User: The target is a helix-hairpin-helix DNA-binding motif class 1 domain-containing protein from Polyangiaceae, possibly just one domain of it. How does this 94-residue minibinder sit on it?

Target sequence: MLDGGIADAEVPATAVLPDGRVVLNLASAEDLRRLPGIGPTKAAGILALRMKLKRFRKIEDLRRVKGIGRRSLERLRPLCVVDPP

Starting binder: SSQAEEDDNLSDEEIVARANQNLAKVDSLIRKNPDGSGDEPLKFMKGLSTNQGYVIFAELDEKYKREAGAAKAMAFMKKVFIPIFDYKEALEAQ

Predicted complex (target, then binder):
Amino acid sequence: MLDGGIADAEVPATAVLPDGRVVLNLASAEDLRRLPGIGPTKAAGILALRMKLKRFRKIEDLRRVKGIGRRSLERLRPLCVVDPP
Amino acid sequence: SSQAEEDDNLSDEEIVARANQNLAKVDSLIRKNPDGSGDEPLKFMKGLSTNQGYVIFAELDEKYKREAGAAKAMAFMKKVFIPIFDYKEALEAQ
Repeated sequence: MLDGGIADAEVPATAVLPDGRVVLNLASAEDLRRLPGIGPTKAAGILALRMKLKRFRKIEDLRRVKGIGRRSLERLRPLCVVDPP
Repeated sequence: SSQAEEDDNLSDEEIVARANQNLAKVDSLIRKNPDGSGDEPLKFMKGLSTNQGYVIFAELDEKYKREAGAAKAMAFMKKVFIPIFDYKEALEAQ
């Protein structure tokens, strides 16, 4: 009785990992705005692309968002993961 | 207008402000045809800049997912935004 449910409640799905990386498939617009170069408009674009794709499969998918080019992607790569581990 | 891509010269604040000016219109166009058969939302969205459209999507997605009875509006909104994404992406590739 004592070990039921509590352990489940203490492991919530989060969009930010303990090392600070953002999980792209779970992130809210607010989570995404923590990333360098990602303001309200790019965060909205990431969410729109995620909806179109149903989920991101690779970080390179982000280049399809207007304003996220190769240079921006290189800055983001160490700061994100696509899915939770 | 057919020249909807002006995001490159606008701040995020200006883009958000313009998106907010159009939010109620897009919402009304989506709800006007809850079965999703009309093309008015798509045509209107094509006239907006890419980033305005994305801000509107993000706001309506949040609004509809919290609103009881908005499942048809949510579905239609998603149906509109998929071709908008493709349209804007194709324009940038030209």

Advisor: All structures and binding effects here come from predictions, not measurements. The binder's helix 1 meets target P40 and T41, while helix 3 lies across target T41, A44, G45, L47, A48 and M51. Helix 4 covers target L49, M51 and K52. Binder D86 forms a salt bridge with target K52, E89 with R64, and both D8 and E92 with K66.

User: Each trial is compared with the parent sequence, the best design so far. What does E5L do?

Advisor: Predicted binding is improved, and E5L enters the parent sequence. This binder loop position has no steady target contact as either glutamate or leucine, so the contacts leave the gain unexplained.

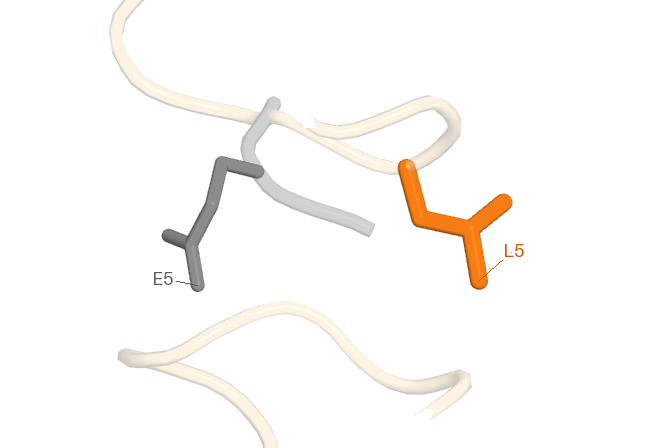
E5L, with the old binder laid onto the new pose and no target residue close enough to draw; close-ups show old side chains gray, new ones orange and target residues blue. The close-ups each come from a single predicted structure, whose polar contacts are dashed; the text goes by what most predictions agree on, which may be fewer bonds.

User: What about A68S, in another binder loop?

Advisor: It ranks worse and is dropped. Serine adds a hydroxyl, but neither residue engages the target, and the interface offers no explanation.

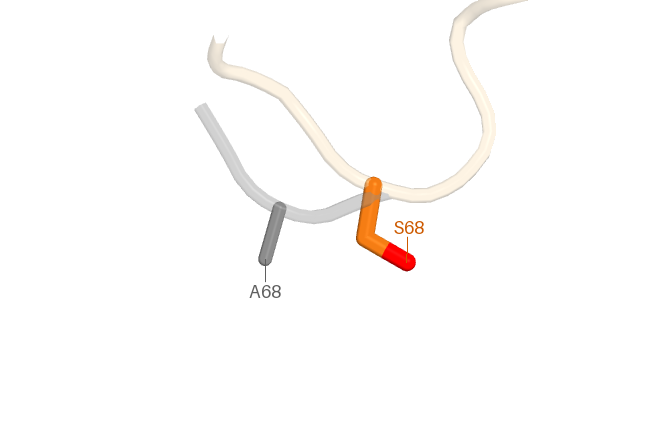
A68S, with no target residue near enough to draw.

User: And A58V, on helix 3?

Advisor: This mutation is expected to hurt. Binder A58 rests on target A44, and valine also reaches L47. However, binder F57 loses its packing against target L47, I82 against M51, and E92 against K66. The branched side chain probably crowds a close fit and displaces other contacts.

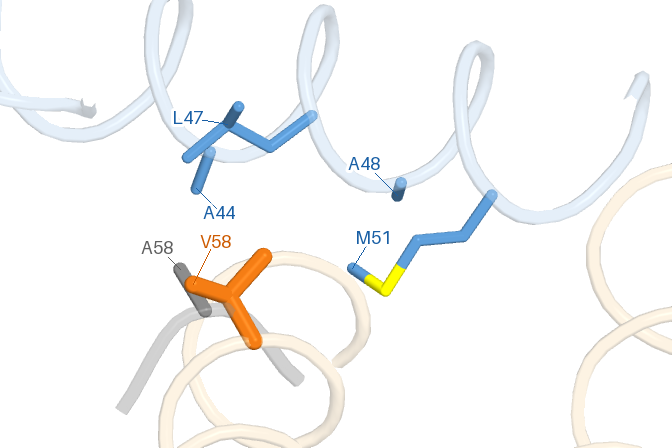
A58V beside target A44, L47, A48 and M51.

User: How does V16I/E59K/A68S fare?

Advisor: Predicted binding is essentially unchanged, so the parent sequence stays. On helix 1, V16 only grazes target P40, whereas the longer isoleucine settles against it. Binder positions 59 and 68 make no lasting contact before or after. A gain might offset the cost of A68S, but this trial cannot separate the effects.

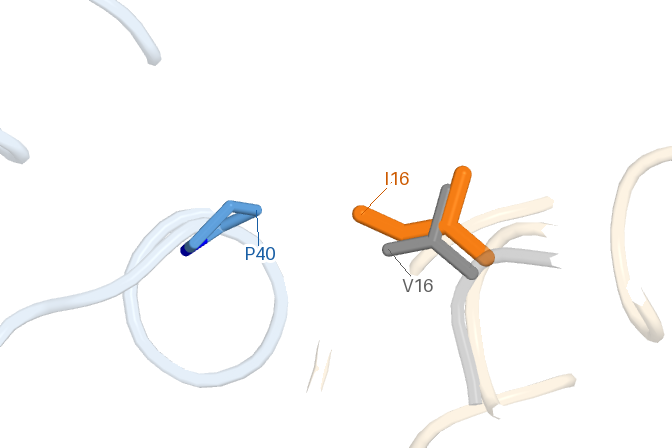
V16I next to target P40.

User: What happens with E6R/D8A?

Advisor: The pair comes out far behind in the prediction. Both sit in the binder's opening loop, where position 6 stays clear of the target. Alanine at 8 removes the salt bridge to target K66, although binder E89 gains one to K52. Losing D8's charge is a plausible cause, but the added arginine may contribute.

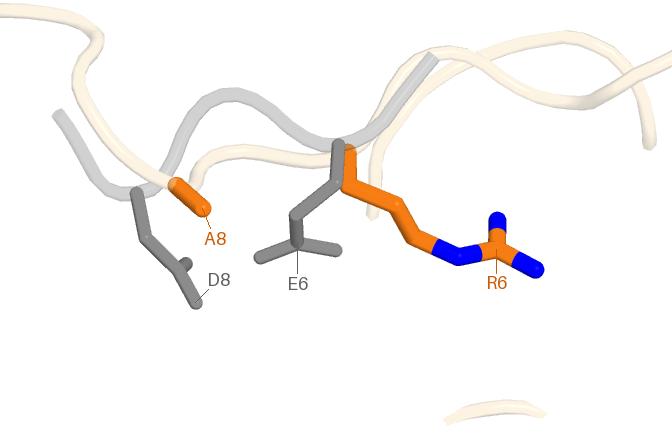
E6R/D8A, with the old binder laid onto the new pose and no target residue close enough to draw.

User: What does N51E do on helix 3?

Advisor: Predicted binding is reduced. Binder N51 lies against target T41, while glutamate instead contacts K66 and forms a salt bridge with it. That lysine already has acidic partners, so another may not repay the lost T41 contact.

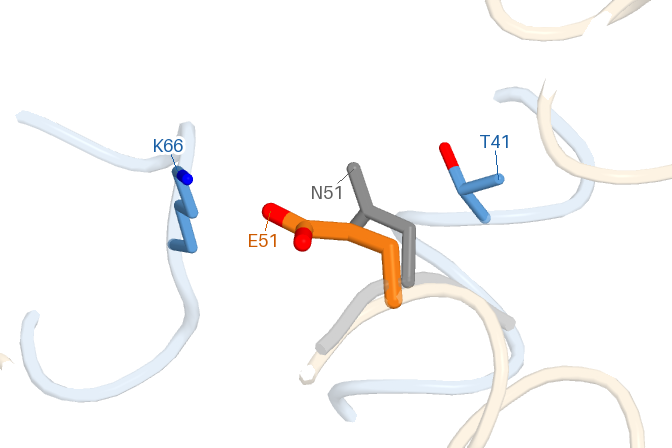
N51E with target T41 and K66.

User: And I15T/V16I/K43E?

Advisor: This set ranks better, and all three mutations are carried forward. Binder T15 keeps the contact isoleucine had with target T41, and I16 fits more fully against P40. Position 43, on helix 2, is off the interface in both forms. Binder Y54 also gains packing on target K66 and a hydrogen bond to its backbone. The closer fit may explain the gain, though no single mutation can be credited.

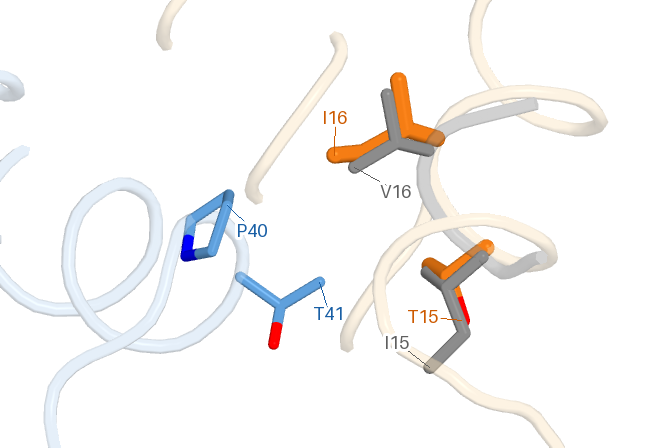
I15T and V16I beside target P40 and T41.

User: What about D86S, on helix 4?

Advisor: It is expected to hurt badly. Binder D86 makes a salt bridge with target K52, and serine keeps only a hydrogen bond. A neutral hydroxyl appears to be a poor substitute for a carboxylate facing this lysine.

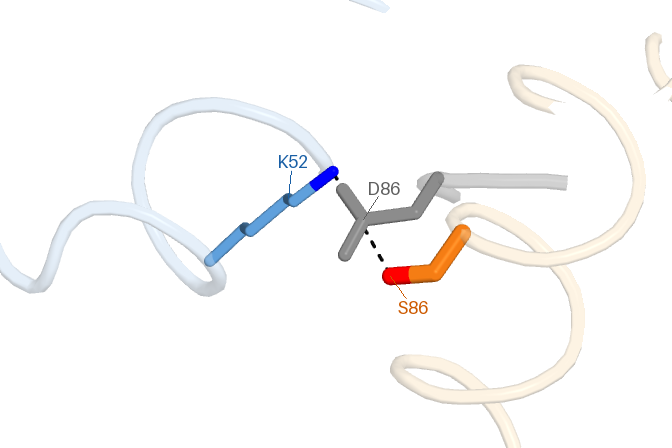
D86S facing target K52.

User: How does T15I/Y54E/F81L compare?

Advisor: It ranks far worse. Binder Y54 spans target A44, G45, A48 and K66; glutamate keeps A44 and A48 but loses the rest, including the backbone hydrogen bond. Binder T50 and E92 also lose K66. The restored I15 only brushes target T41, while L81 meets M51 more fully than phenylalanine does. Replacing a broad ring with a charge on this largely nonpolar surface is the likeliest cause, though it is not isolated.

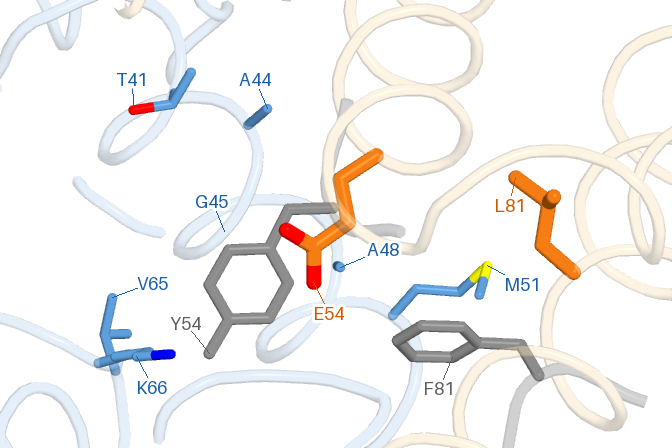
Y54E and F81L with target T41, A44, G45, A48, M51, V65 and K66.

User: What does Q52V do?

Advisor: Predicted binding is sharply reduced. Neither residue at this helix 3 position holds a target contact, yet binder T50 and Y54 both let go of target K66. Valine suits helices less well than glutamine and may disturb how these neighbours are presented.

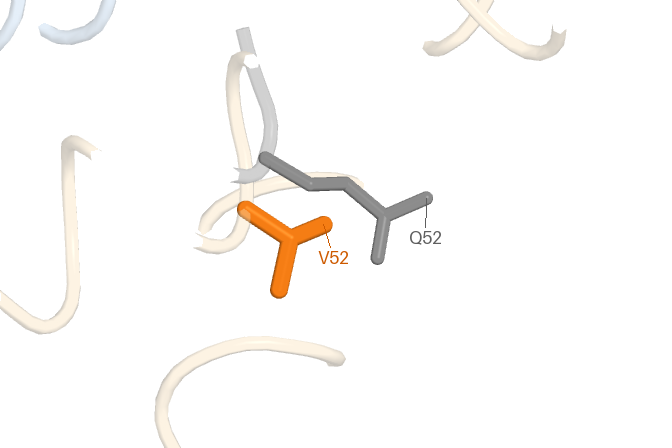
Q52V, with no target residue near enough to draw.

User: And T15N/D86E/E92L?

Advisor: It comes out far behind in the prediction, with no reliable placement on the target. In the parent sequence, binder T15 touches target T41, D86 pairs with K52, and E92 with K66. Leucine cannot form a salt bridge, and glutamate at 86 keeps the charge but changes its reach. Any of the mutations could contribute.

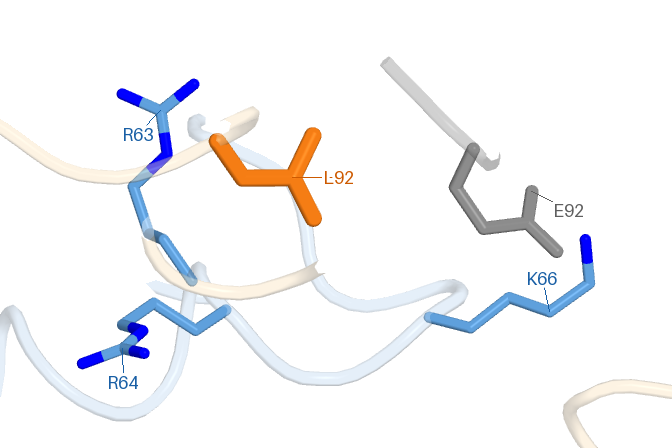
E92L near target R63, R64 and K66, with the variant laid onto the earlier design's pose.

User: What about E92S alone?

Advisor: It ranks far worse. On helix 4, E92 lies against target K66 and forms a salt bridge, whereas serine makes no steady contact. Length and negative charge both seem useful here, which also fits the trial containing E92L.

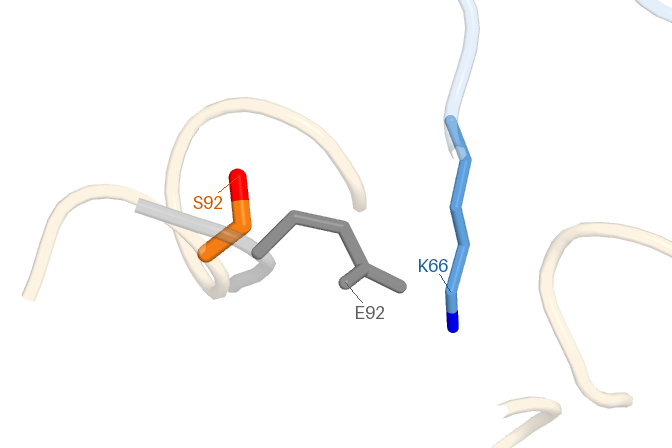
E92S with target K66.

User: How does D12N/K78R fare?

Advisor: Predicted binding is greatly reduced, although the contacts hardly show why. Like aspartate, binder N12 sits on target P40 and T41 and hydrogen-bonds to T41. Binder R78 keeps lysine's contact with target M51, and N51 picks up K66. Position 12 faces the start of a target helix, where negative charge is often favorable, so neutralizing it may be costly. K78R could share the blame.

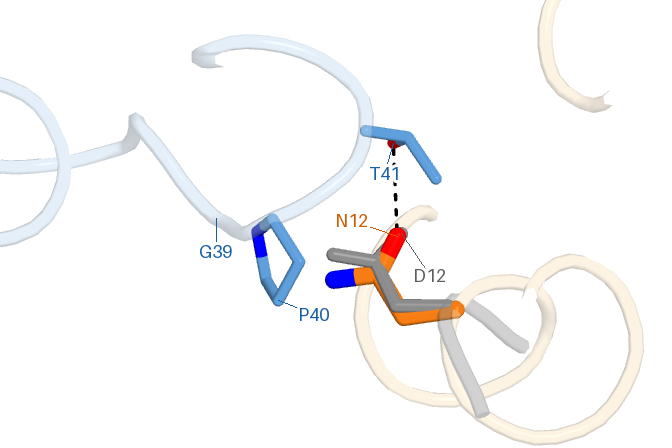
D12N beside target G39, P40 and T41.

User: And D12Q by itself?

Advisor: It is expected to hurt greatly, and the complex cannot be modelled with confidence. Glutamine is both neutral and longer than the aspartate that fits against target P40 and T41. Together with the previous trial, this suggests that the site prefers a short, charged hydrogen-bond acceptor.

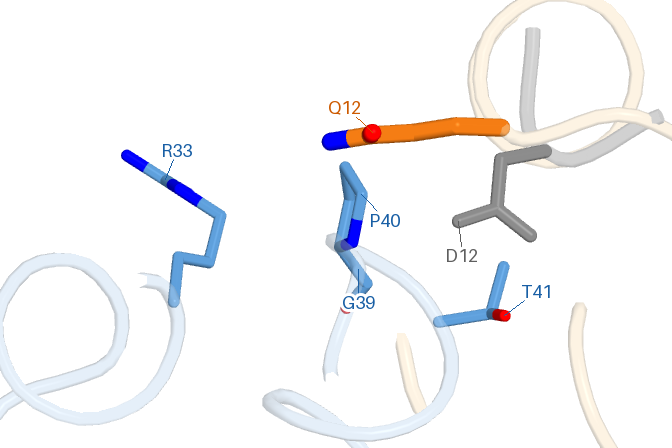
D12Q near target R33, G39, P40 and T41, with the variant laid onto the earlier design's pose.

User: What happens with F81E, on helix 4?

Advisor: The variant ranks far worse and has no dependable pose. Binder F81 only skims target M51, so lost contact alone hardly explains this. A charge may be unwelcome beside that nonpolar patch, or the ring may support the binder's own fold.

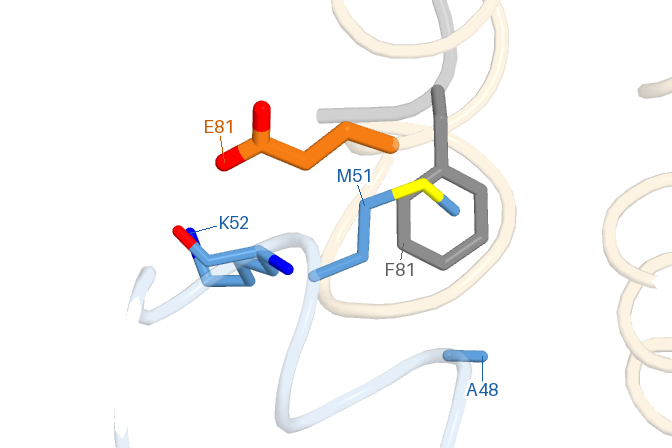
F81E near target A48, M51 and K52, with the variant laid onto the earlier design's pose.

User: What about A4L/Q52V/K65S?

Advisor: Predicted binding is much reduced, and the binder's placement becomes uncertain. In the parent sequence, loop residue A4 lightly touches target K66, while Q52 and K65 on helix 3 have no steady contact. Q52V is already costly alone, so this says little about the other mutations.

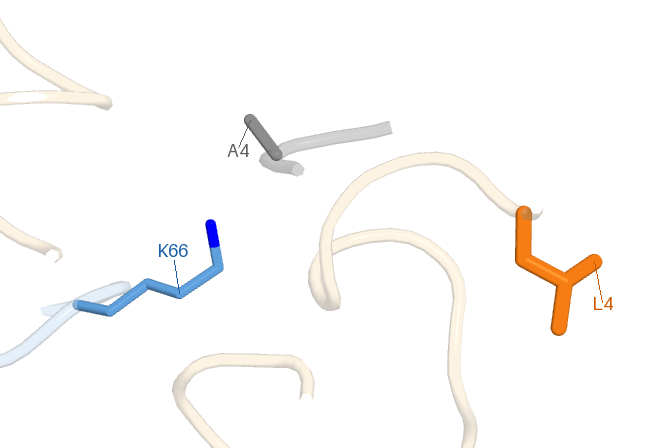
A4L near target K66, with the variant laid onto the earlier design's pose.

User: And D39E/P83K?

Advisor: The pair comes out ahead in the prediction and joins the parent sequence. Neither binder position engages the target, before or after. Elsewhere, binder Y54 gains target V65 and F85 gains R64, while E92 loses its packing on K66 but keeps the salt bridge. Removing a proline may steady helix 4, and glutamate may suit helix 2 better than aspartate, but their shares are unknown.

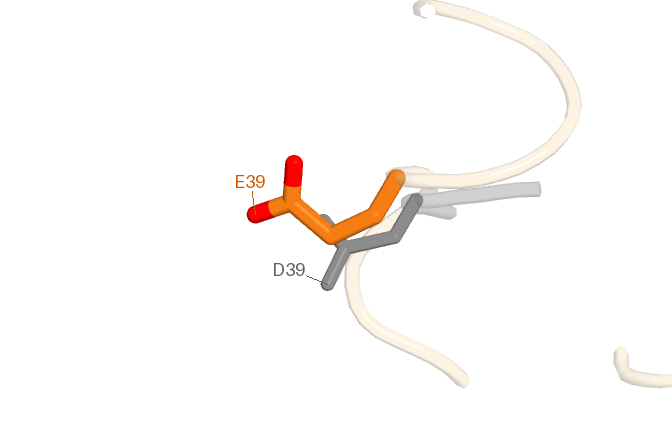
D39E, with no target residue near enough to draw.

User: What does I82L/F85K do?

Advisor: It ranks far worse, with no trustworthy pose. On helix 4, I82 covers target M51 and K52, and F85 covers L49, K52 and R64. Lysine at 85 replaces an aromatic surface with a positive charge among basic residues, which probably hurts, though leucine's different shape may matter too.

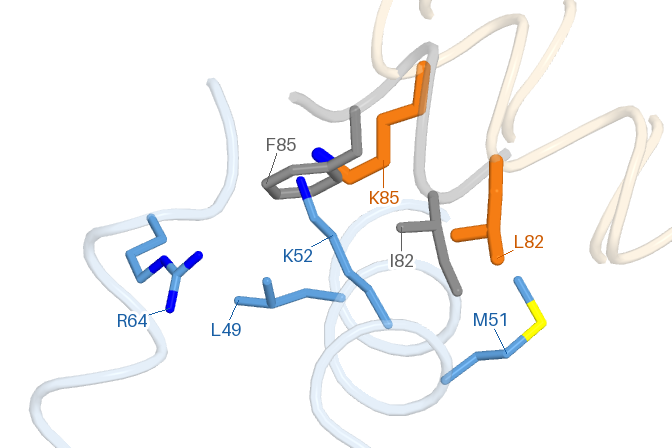
I82L and F85K near target L49, M51, K52 and R64, with the variant laid onto the earlier design's pose.

User: Which design is best overall?

Advisor: The one carrying E5L/I15T/V16I/D39E/K43E/P83K. It ranks far better than the start, and its predicted interface is confident.

Final binder: SSQALEDDNLSDEETIARANQNLAKVDSLIRKNPDGSGEEPLEFMKGLSTNQGYVIFAELDEKYKREAGAAKAMAFMKKVFIKIFDYKEALEAQ

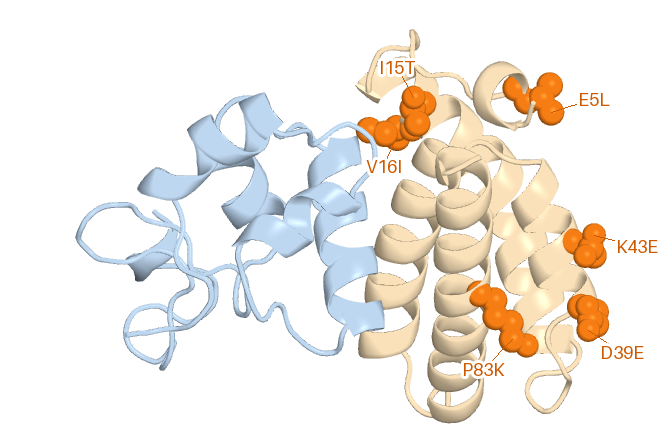
The final complex, with the target pale blue, the binder pale orange and side chains that differ from the start as orange spheres.

User: What does this target want from a binder?

Advisor: The predictions favor nonpolar packing bordered by well-placed acids. Single mutations support binder D12 at target P40 and T41, D86 at K52, and E92 at K66. Binder D8 at K66 has less direct support, and E89 at R64 is present but untested.

For packing, they favor a small residue at binder 58 against target A44 and a hydrophobic one at 81 near M51. Combined mutations suggest keeping aromatic Y54 across target A44, G45, V65 and K66, and F85 against L49, K52 and R64. Binder I16 covers target P40, while F57, K78 and I82 surround M51. Keeping N51 against target T41 and Q52 in helix 3 is also favored, and changes off the interface can help.

The predictions argue against neutralizing the key acids, enlarging position 58, putting charges in place of the aromatic rings, or trading the T41 contact for another salt bridge to K66.